Client: What chemical problem does this site pose? The target is methylated-DNA--protein-cysteine methyltransferase from Xanthomonadales, and the design is a 68-residue minibinder.

Target sequence: MNGKTDVKRDNESRILAAIRAIPRGQIAGYGEVARRAGLPGRARLVARVLRGNTDPALPWHRVLRSDGRIAMAVDSPGYLEQTQRLRAEGLMVVDGRVKGVRASPSREDVLDEQVWGMPD

Starting binder: NPGKDEVVSIFDAVMFQGENMSRPALEAILRRTEELLEKYRNNPEYEEEYEDLLASRELLQKLLAAQQ

A model of the two together, with the target as the first chain:
């Protein structure tokens, strides 16, 4: 009945679907997930959806900062688990960064990536 | 936009570094978060920031409770 409540549920569902669509052995940045969900500029919404997720089958570990860095605090339980899951999928993770991923230099990607304190 | 930048900084710190923050730091950030919630309440230009502040407050409250 409430149009804003329906939009919020639809947005969350689109974000979850975009995360589920990331194939094993691949990764996506928070901003890219938001763009794939049809929500450009909503990288922080992706982080909120991931934080509230209770589905253990969601491939949350495939979502990283655009430069391939794990966003969680170094050596936290989530950081360690994400590292393990990424490595199990064949990705090279060194010092919290998936190798072969470059920082996004676009102004739009930088704004979308502010969730993890990237430069203004 | 300095106002939006501040909300982003709070959100990022709380969401990703909050478990490493001291109680006084969490309390200071909570006070600022509540100020910004009042400042941006019912302001459609800052709708996303307001949602981020609500999420930040909720997590700050959980973090502070866990440190008791």
């Amino acid at each position: 009945m409430n149009g804003k409540t329906d939009v919020k549920r639809d947005n969350e569902s689109r974000i979850l679907a975009a995360i589920r669509a990331i194939p094993r052995g691949q990764i996506a940045g928070y901003g890219e997930v938001a763009r794939r969900a049809g929500l450009p500029g909503r990288a922080r919404l992706v982080a909120r959806v991931l934080r509230g997720n209770t589905d253990p089958a969601l491939p949350w570990h495939r979502v990283l900062r655009s430069d391939g860095r794990i966003a969680m605090a170094v050596d936290s339980p989530g950081y360690l688990e994400q590292t393990q899951r990424l490595r199990a999928e064949g990705l090279m993770v060194v010092d919290g960064r998936v190798k072969g991923v470059r920082a996004s230099p676009s102004r739009e990607d930088v704004l979308d990536e502010q969730v993890w304190g990237m430069p203004d | 936009n300095p106002g939006k930048d501040e909300v982003v900084s709070i959100f990022d710190a709380v969401m990703f570094q909050g478990e490493n923050m001291s109680r006084p730091a969490l309390e200071a950030i909570l006070r600022r978060t509540e100020e910004l919630l009042e400042k941006y309440r019912n302001n459609p230009e800052y709708e996303e920031e307001y949602e981020d502040l609500l999420a930040s407050r909720e997590l700050l409250q959980k973090l502070l409770a866990a440190q008791q």

Consultant: The site mixes positively charged arginines with nonpolar side chains, so a binder has to accommodate both. The binder's first helix lays Phe11 against target Arg44, Ala47 and Arg48, and Phe16 against a patch that includes target Tyr30 and Trp116. Its third helix faces target Lys4, Arg42, Arg44, Arg48 and Arg51. All structures and outcomes here are computed predictions, untested by experiment. Each trial is compared with the best design so far, called the reference.

Client: Is binding to the target enhanced by the Phe16→Ile variant?

Consultant: No, it is predicted to be greatly diminished. In the reference, Phe16 touches target Tyr30, Ala47, Ala71 and Trp116, and its backbone hydrogen-bonds to that of Ala73. The variant has no reliable pose, so I can only infer that a smaller, branched side chain cannot replace the ring.

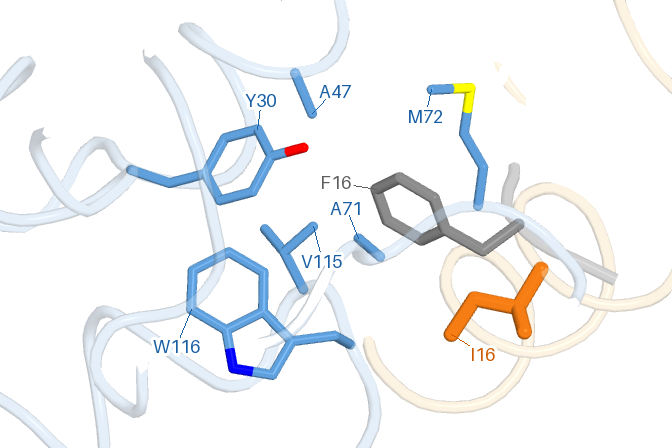
Phe16→Ile is laid onto the reference pose near target Tyr30, Ala71 and Trp116, with the old side chain gray, the new one orange and target residues blue. Only one of the repeated predictions is pictured each time, with dashes for its possible hydrogen bonds; the text follows the consensus of the predictions, so the two can differ.

Client: Does the Glu51→Tyr variant hold on to the target more tightly?

Consultant: Seemingly not; its predicted grip loosens. Binder Glu51 forms salt bridges with target Arg42 and Arg48, which neutral tyrosine cannot do. Lost charge pairing is a plausible cause, though the variant's placement is uncertain.

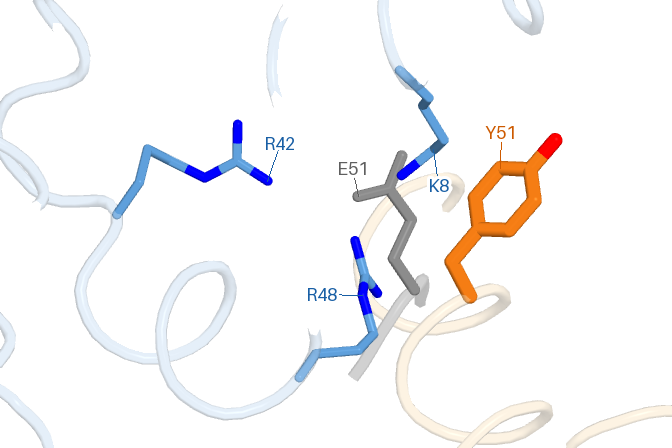
Glu51→Tyr is shown with target Lys8, Arg42 and Arg48.

Client: Predict the outcome of Met15→Asp on complex formation.

Consultant: Complex formation is predicted to be strongly disfavoured. Met15 lies against target Arg51 and hydrogen-bonds to it through the binder's backbone. No trustworthy pose emerges with aspartate, which may be too short and polar to reproduce that packing, despite its complementary charge.

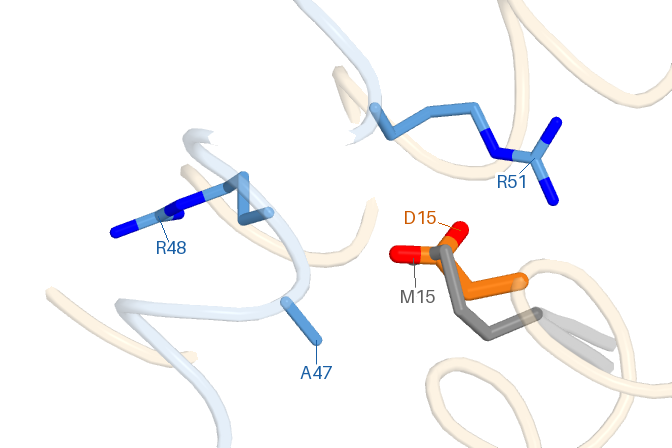
Met15→Asp is shown with target Ala47, Arg48 and Arg51.

Client: Is Glu51→Phe bad news for binding?

Consultant: Yes, it's predicted to be bad news. Phenylalanine cannot keep the salt bridges to target Arg42 and Arg48 either, and the variant cannot be placed with confidence. Two aromatic replacements faring worse suggests that this position prefers an acid.

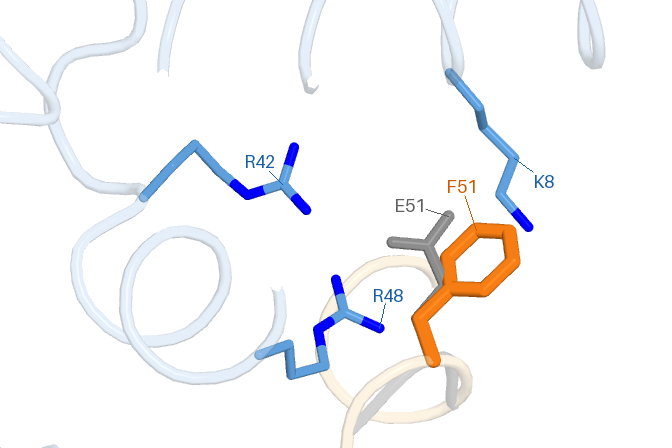
Glu51→Phe is laid onto the reference pose beside target Lys8, Arg42 and Arg48.

Client: What happens to binding when the binder carries Leu59→Trp?

Consultant: Binding is predicted to improve greatly, and this becomes the reference. Both side chains rest on target Arg51, but the broad indole ring probably offers more surface and a cation–π attraction to the arginine's positive charge. Elsewhere, binder Asp12 gains a salt bridge with target Arg65.

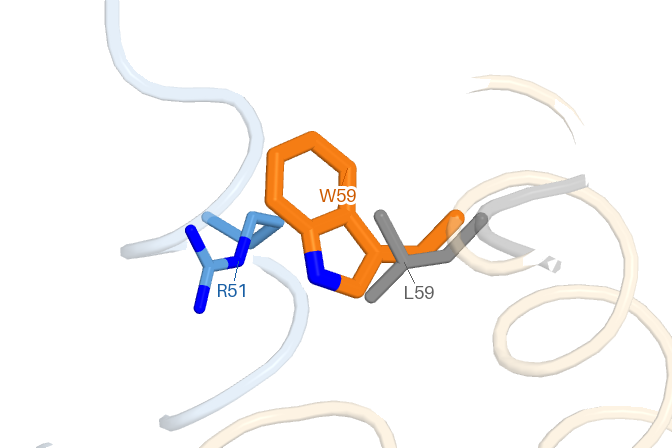
Leu59→Trp is shown with target Arg51.

Client: Tell me plainly whether Asp12→Glu helps or harms binding.

Consultant: It helps, by prediction, and is carried forward. The salt bridge from Asp12 to target Arg65 disappears, and the longer glutamate finds no lasting partner in this model. The contacts do not explain the gain.

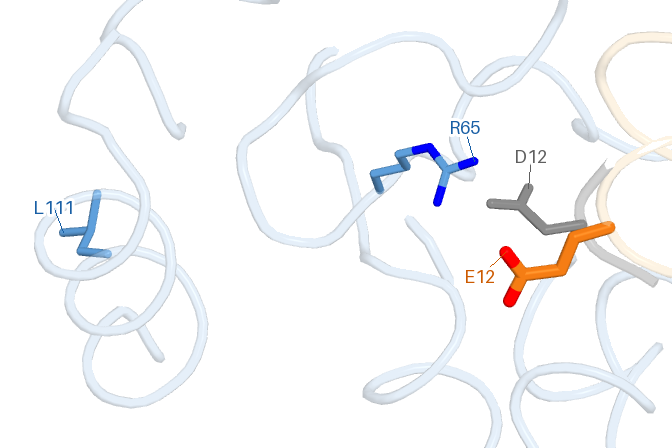
Asp12→Glu is shown with target Arg65 and Leu111.

Client: Is binding enhanced by Asn20→Thr, Ile29→Lys and Gln61→Arg together?

Consultant: Yes, predicted binding is enhanced, and all three join the reference. Thr20 keeps asparagine's contact with target Ala73 and adds Ser76, while binder Glu51 loses a backbone hydrogen bond to target Arg48. Binder positions 29 and 61 make no persistent target contact before or after. Threonine is the visible candidate, but this trial cannot assign credit.

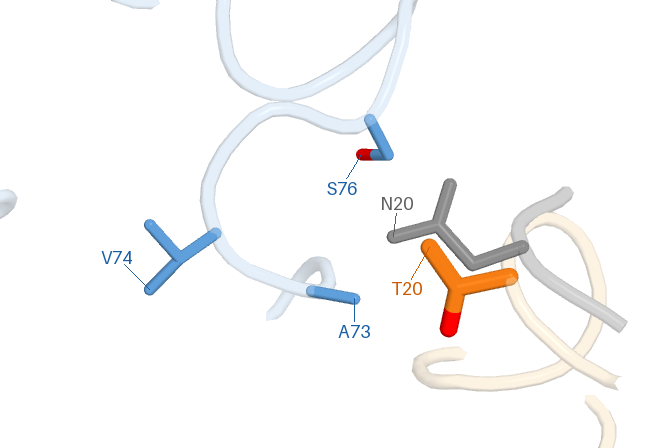
Asn20→Thr is shown with target Ala73, Val74 and Ser76.

Client: Does the Glu12→Met variant hold on more tightly?

Consultant: Seemingly not; its modelled grip stays similar, so glutamate remains. In the current reference, Glu12 leans on target Trp116. Methionine touches Val115 as well, and binder Phe16 picks up target Ala47, but binder Glu49 loses its salt bridge to target Arg44. These shifts may cancel, and a negative charge seems dispensable at position 12.

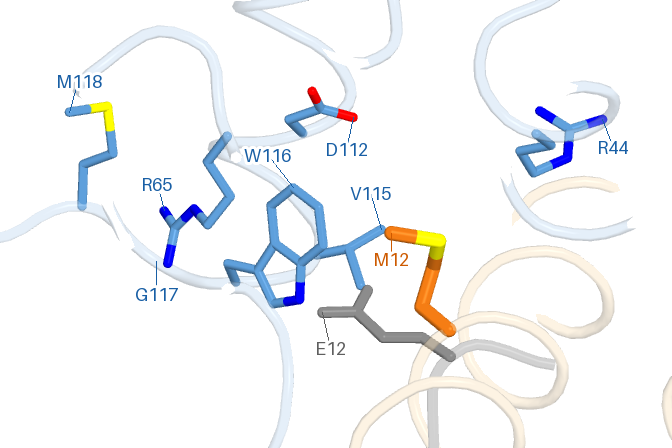
Glu12→Met is shown with target Arg65, Val115 and Trp116.

Client: Predict the outcome of Glu12→Asp on complex formation.

Consultant: It is predicted to be strongly disfavoured. Returning to aspartate trades packing on target Trp116 for the salt bridge with Arg65. Binder Glu51 regains its backbone hydrogen bond to target Arg48, while binder Glu49 parts from target Arg44. Both comparisons of the two acids favour glutamate, so reach may matter more here than that Arg65 pairing.

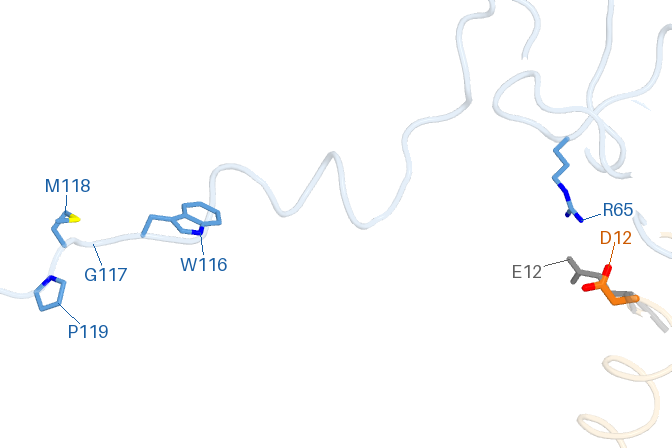
Glu12→Asp is shown with target Arg65 and Trp116.

Client: Is combining Met15→Gln, Gln17→Asn and Glu47→Tyr bad news for binding?

Consultant: Yes, very bad news in the prediction. Gln15 keeps methionine's contacts with target Arg51 and adds packing on Ala47 and a hydrogen bond to its backbone. However, Asn17 only grazes target Ala73, where glutamine packs, and Tyr47 merely brushes target Lys4, where glutamate forms a salt bridge. Binder Glu49 also loses target Arg44. The losses may outweigh the additions, but no single change can be blamed.

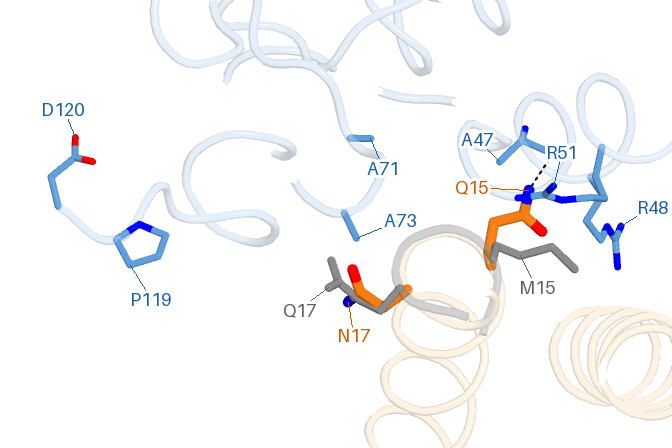
Met15→Gln and Gln17→Asn are shown with target Ala47, Arg51 and Ala73.

Client: What happens to binding when the binder carries Phe11→Trp?

Consultant: Binding is expected to deteriorate sharply. Phe11 sits among target Arg44, Ala47, Arg48 and Trp116. Tryptophan keeps all but Trp116, and binder Phe16 loses target Met72, although binder Glu51 gains a backbone hydrogen bond to target Arg48. The larger ring probably disturbs the neighbouring nonpolar fit.

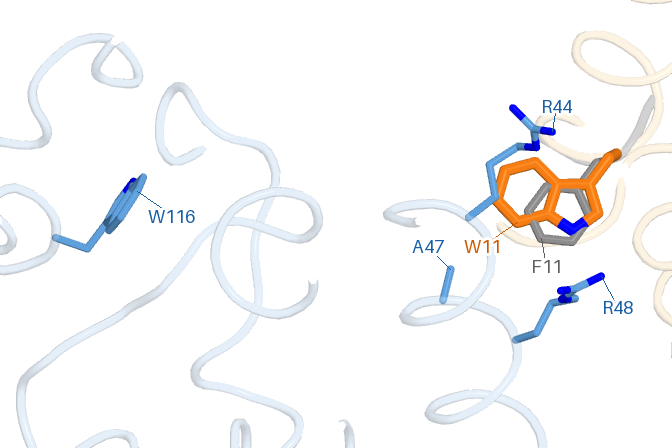
Phe11→Trp is shown with target Arg44, Ala47, Arg48 and Trp116.

Client: Tell me plainly whether Glu48→Gln helps or harms.

Consultant: It harms predicted binding. Glutamine still lies against target Arg42 but lacks glutamate's salt bridges to Arg42 and Arg44. Binder Glu49 also loses its bridge to Arg44, while binder Phe16 gains target Ala47. Since glutamine and glutamate are nearly the same shape, charge is the likely difference.

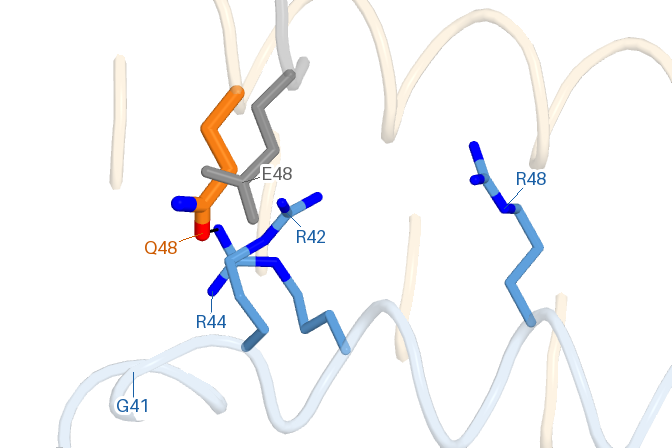
Glu48→Gln is shown with target Arg42, Arg44 and Arg48.

Client: Is binding enhanced by the variant with Glu12→Lys, Thr20→Val and Trp59→Asn?

Consultant: No, it is predicted to be diminished. Lys12 extends the packing from target Trp116 to Gly117 and Met118, and hydrogen-bonds to the backbones of Trp116 and Gly117. Val20 still meets target Ala73 and Ser76, Asn59 still meets target Arg51, and binder Phe16 adds target Ala47. These contacts alone do not explain the decline. Losing the indole would fit the earlier Leu59→Trp result, but that change is not isolated here.

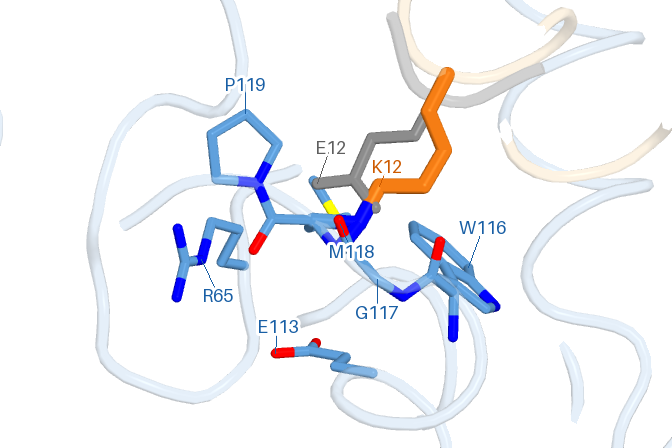
Glu12→Lys is shown with target Trp116, Gly117 and Met118.

Client: Does the variant with Glu12→Trp, Phe16→Trp and Glu48→Tyr hold on more tightly?

Consultant: Seemingly not; its computed grip loosens greatly. Trp12 spreads beyond target Trp116 to Ala43, Arg44 and Ala47. Trp16 also reaches Ala47 but loses the backbone hydrogen bond with target Ala73, and Tyr48 touches target Arg42 without glutamate's salt bridges. Binder Thr20, Glu47 and Glu51 lose target Ser76, Lys4 and Lys8, respectively. The combined bulk may displace the binder, though each change's share is unknown.

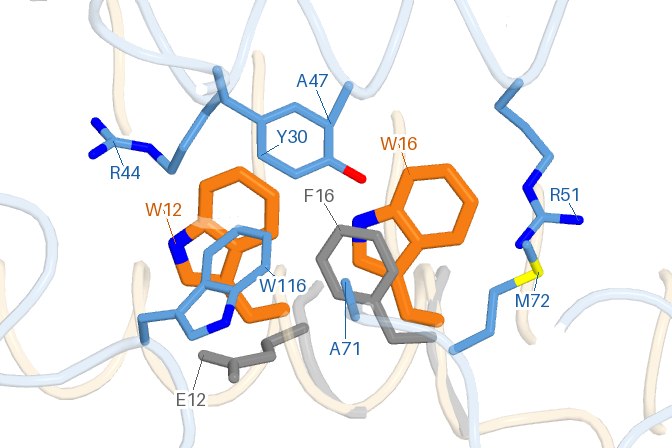
Phe16→Trp and Glu12→Trp are shown with target Tyr30, Arg44, Ala47 and Trp116.

Client: Predict the outcome of Phe16→His on complex formation.

Consultant: Complex formation is predicted to be heavily disfavoured. Histidine keeps the backbone hydrogen bond with target Ala73 and the contact with Ala71, but loses Tyr30, Met72 and Trp116. A smaller, more polar ring apparently cannot cover this nonpolar patch, even with the backbone bond intact.

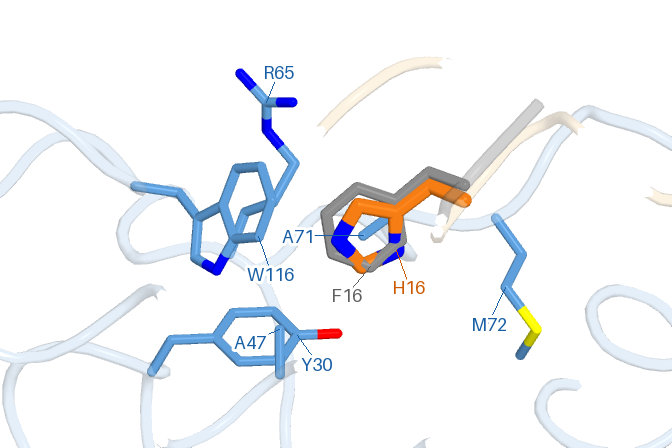
Phe16→His is shown with target Tyr30, Ala71, Met72 and Trp116.

Client: Is Gln17→Asp bad news for binding?

Consultant: Yes, it's predicted to be very bad news. Gln17 rests against target Ala73, whereas aspartate only skims Ala71 and Ala73. Binder Phe16 gains target Ala47, apparently without compensating. Aspartate may be too short, and its charge may be costly beside these alanines.

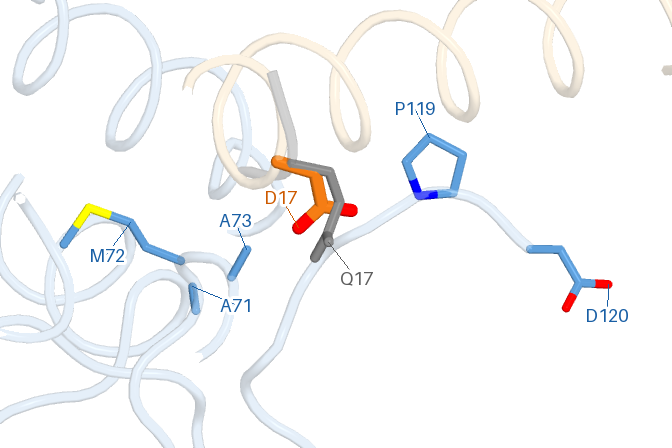
Gln17→Asp is shown with target Ala71, Ala73 and Asp120.

Client: What happens to binding when the binder carries Glu19→Leu?

Consultant: Binding is expected to deteriorate. Glu19 lies against target Pro77, while leucine makes no stable contact. Binder Thr20 also loses target Ser76, and binder Glu48 loses its salt bridge to target Arg44. A longer, polar side chain may suit this loop better than a branched hydrophobic one.

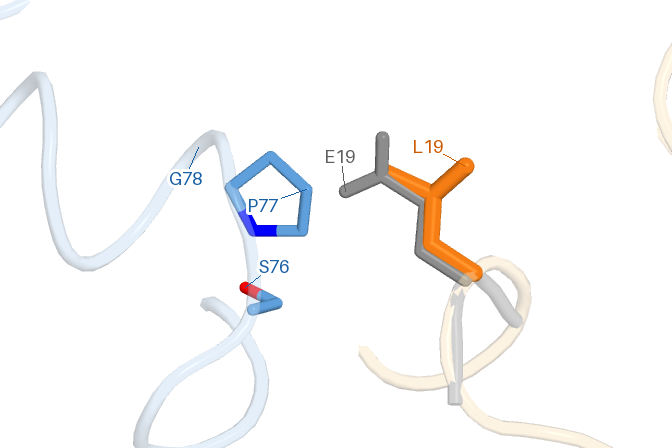
Glu19→Leu is shown with target Ser76, Pro77 and Gly78.

Client: Tell me plainly whether Ala55→His helps or harms.

Consultant: It harms predicted binding severely. Ala55 sits against target Arg48. Histidine keeps that contact and reaches target Arg51, and binder Glu51 gains a backbone hydrogen bond to Arg48. The added contacts do not explain the drop, though the ring may crowd the arginines.

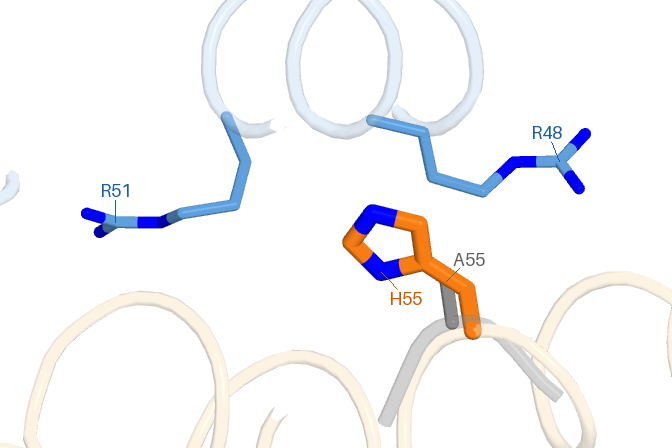
Ala55→His is shown with target Arg48 and Arg51.

Client: Which design is best overall?

Consultant: The one carrying Asp12→Glu, Asn20→Thr, Ile29→Lys, Leu59→Trp and Gln61→Arg. It is predicted to bind far better than the start, and its interface is modelled with confidence.

Final binder: NPGKDEVVSIFEAVMFQGETMSRPALEAKLRRTEELLEKYRNNPEYEEEYEDLLASREWLRKLLAAQQ

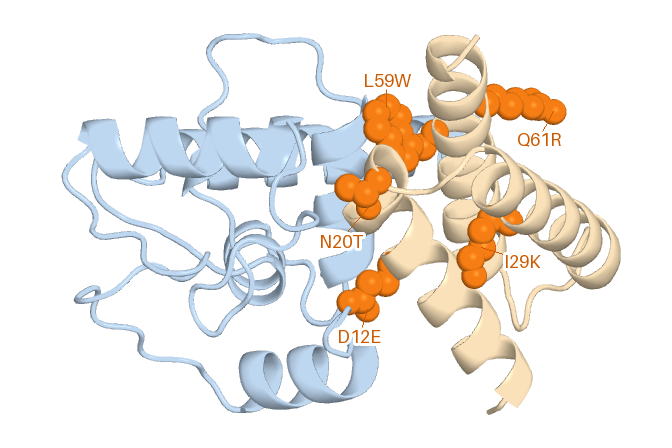
The whole final complex shows the target in pale blue and the binder in pale orange, with side chains that differ from the start as orange spheres.

Client: So what does this target want from a binder?

Consultant: On the binder's first helix, the predictions favour phenylalanine at positions 11 and 16, both against target Trp116, with the backbone of Phe16 bonded to target Ala73. Around them they favour side chains with reach: glutamate or methionine at 12, methionine at 15, glutamine at 17 and glutamate at 19. Thr20, Lys29 and Arg61 are supported only as a group.

On the third helix, they favour acids at 48 and 51, within an acidic stretch facing the target's arginines and lysines, a small residue at 55, and tryptophan at 59 against target Arg51.

They argue against neutralising those acids, enlarging binder positions 11 or 55, shrinking 16, or putting aspartate at 12, 15 or 17. Even on this positively charged site, an acid seems to pay only where its length and surroundings suit it, and extra contacts alone do not make a better predicted binder.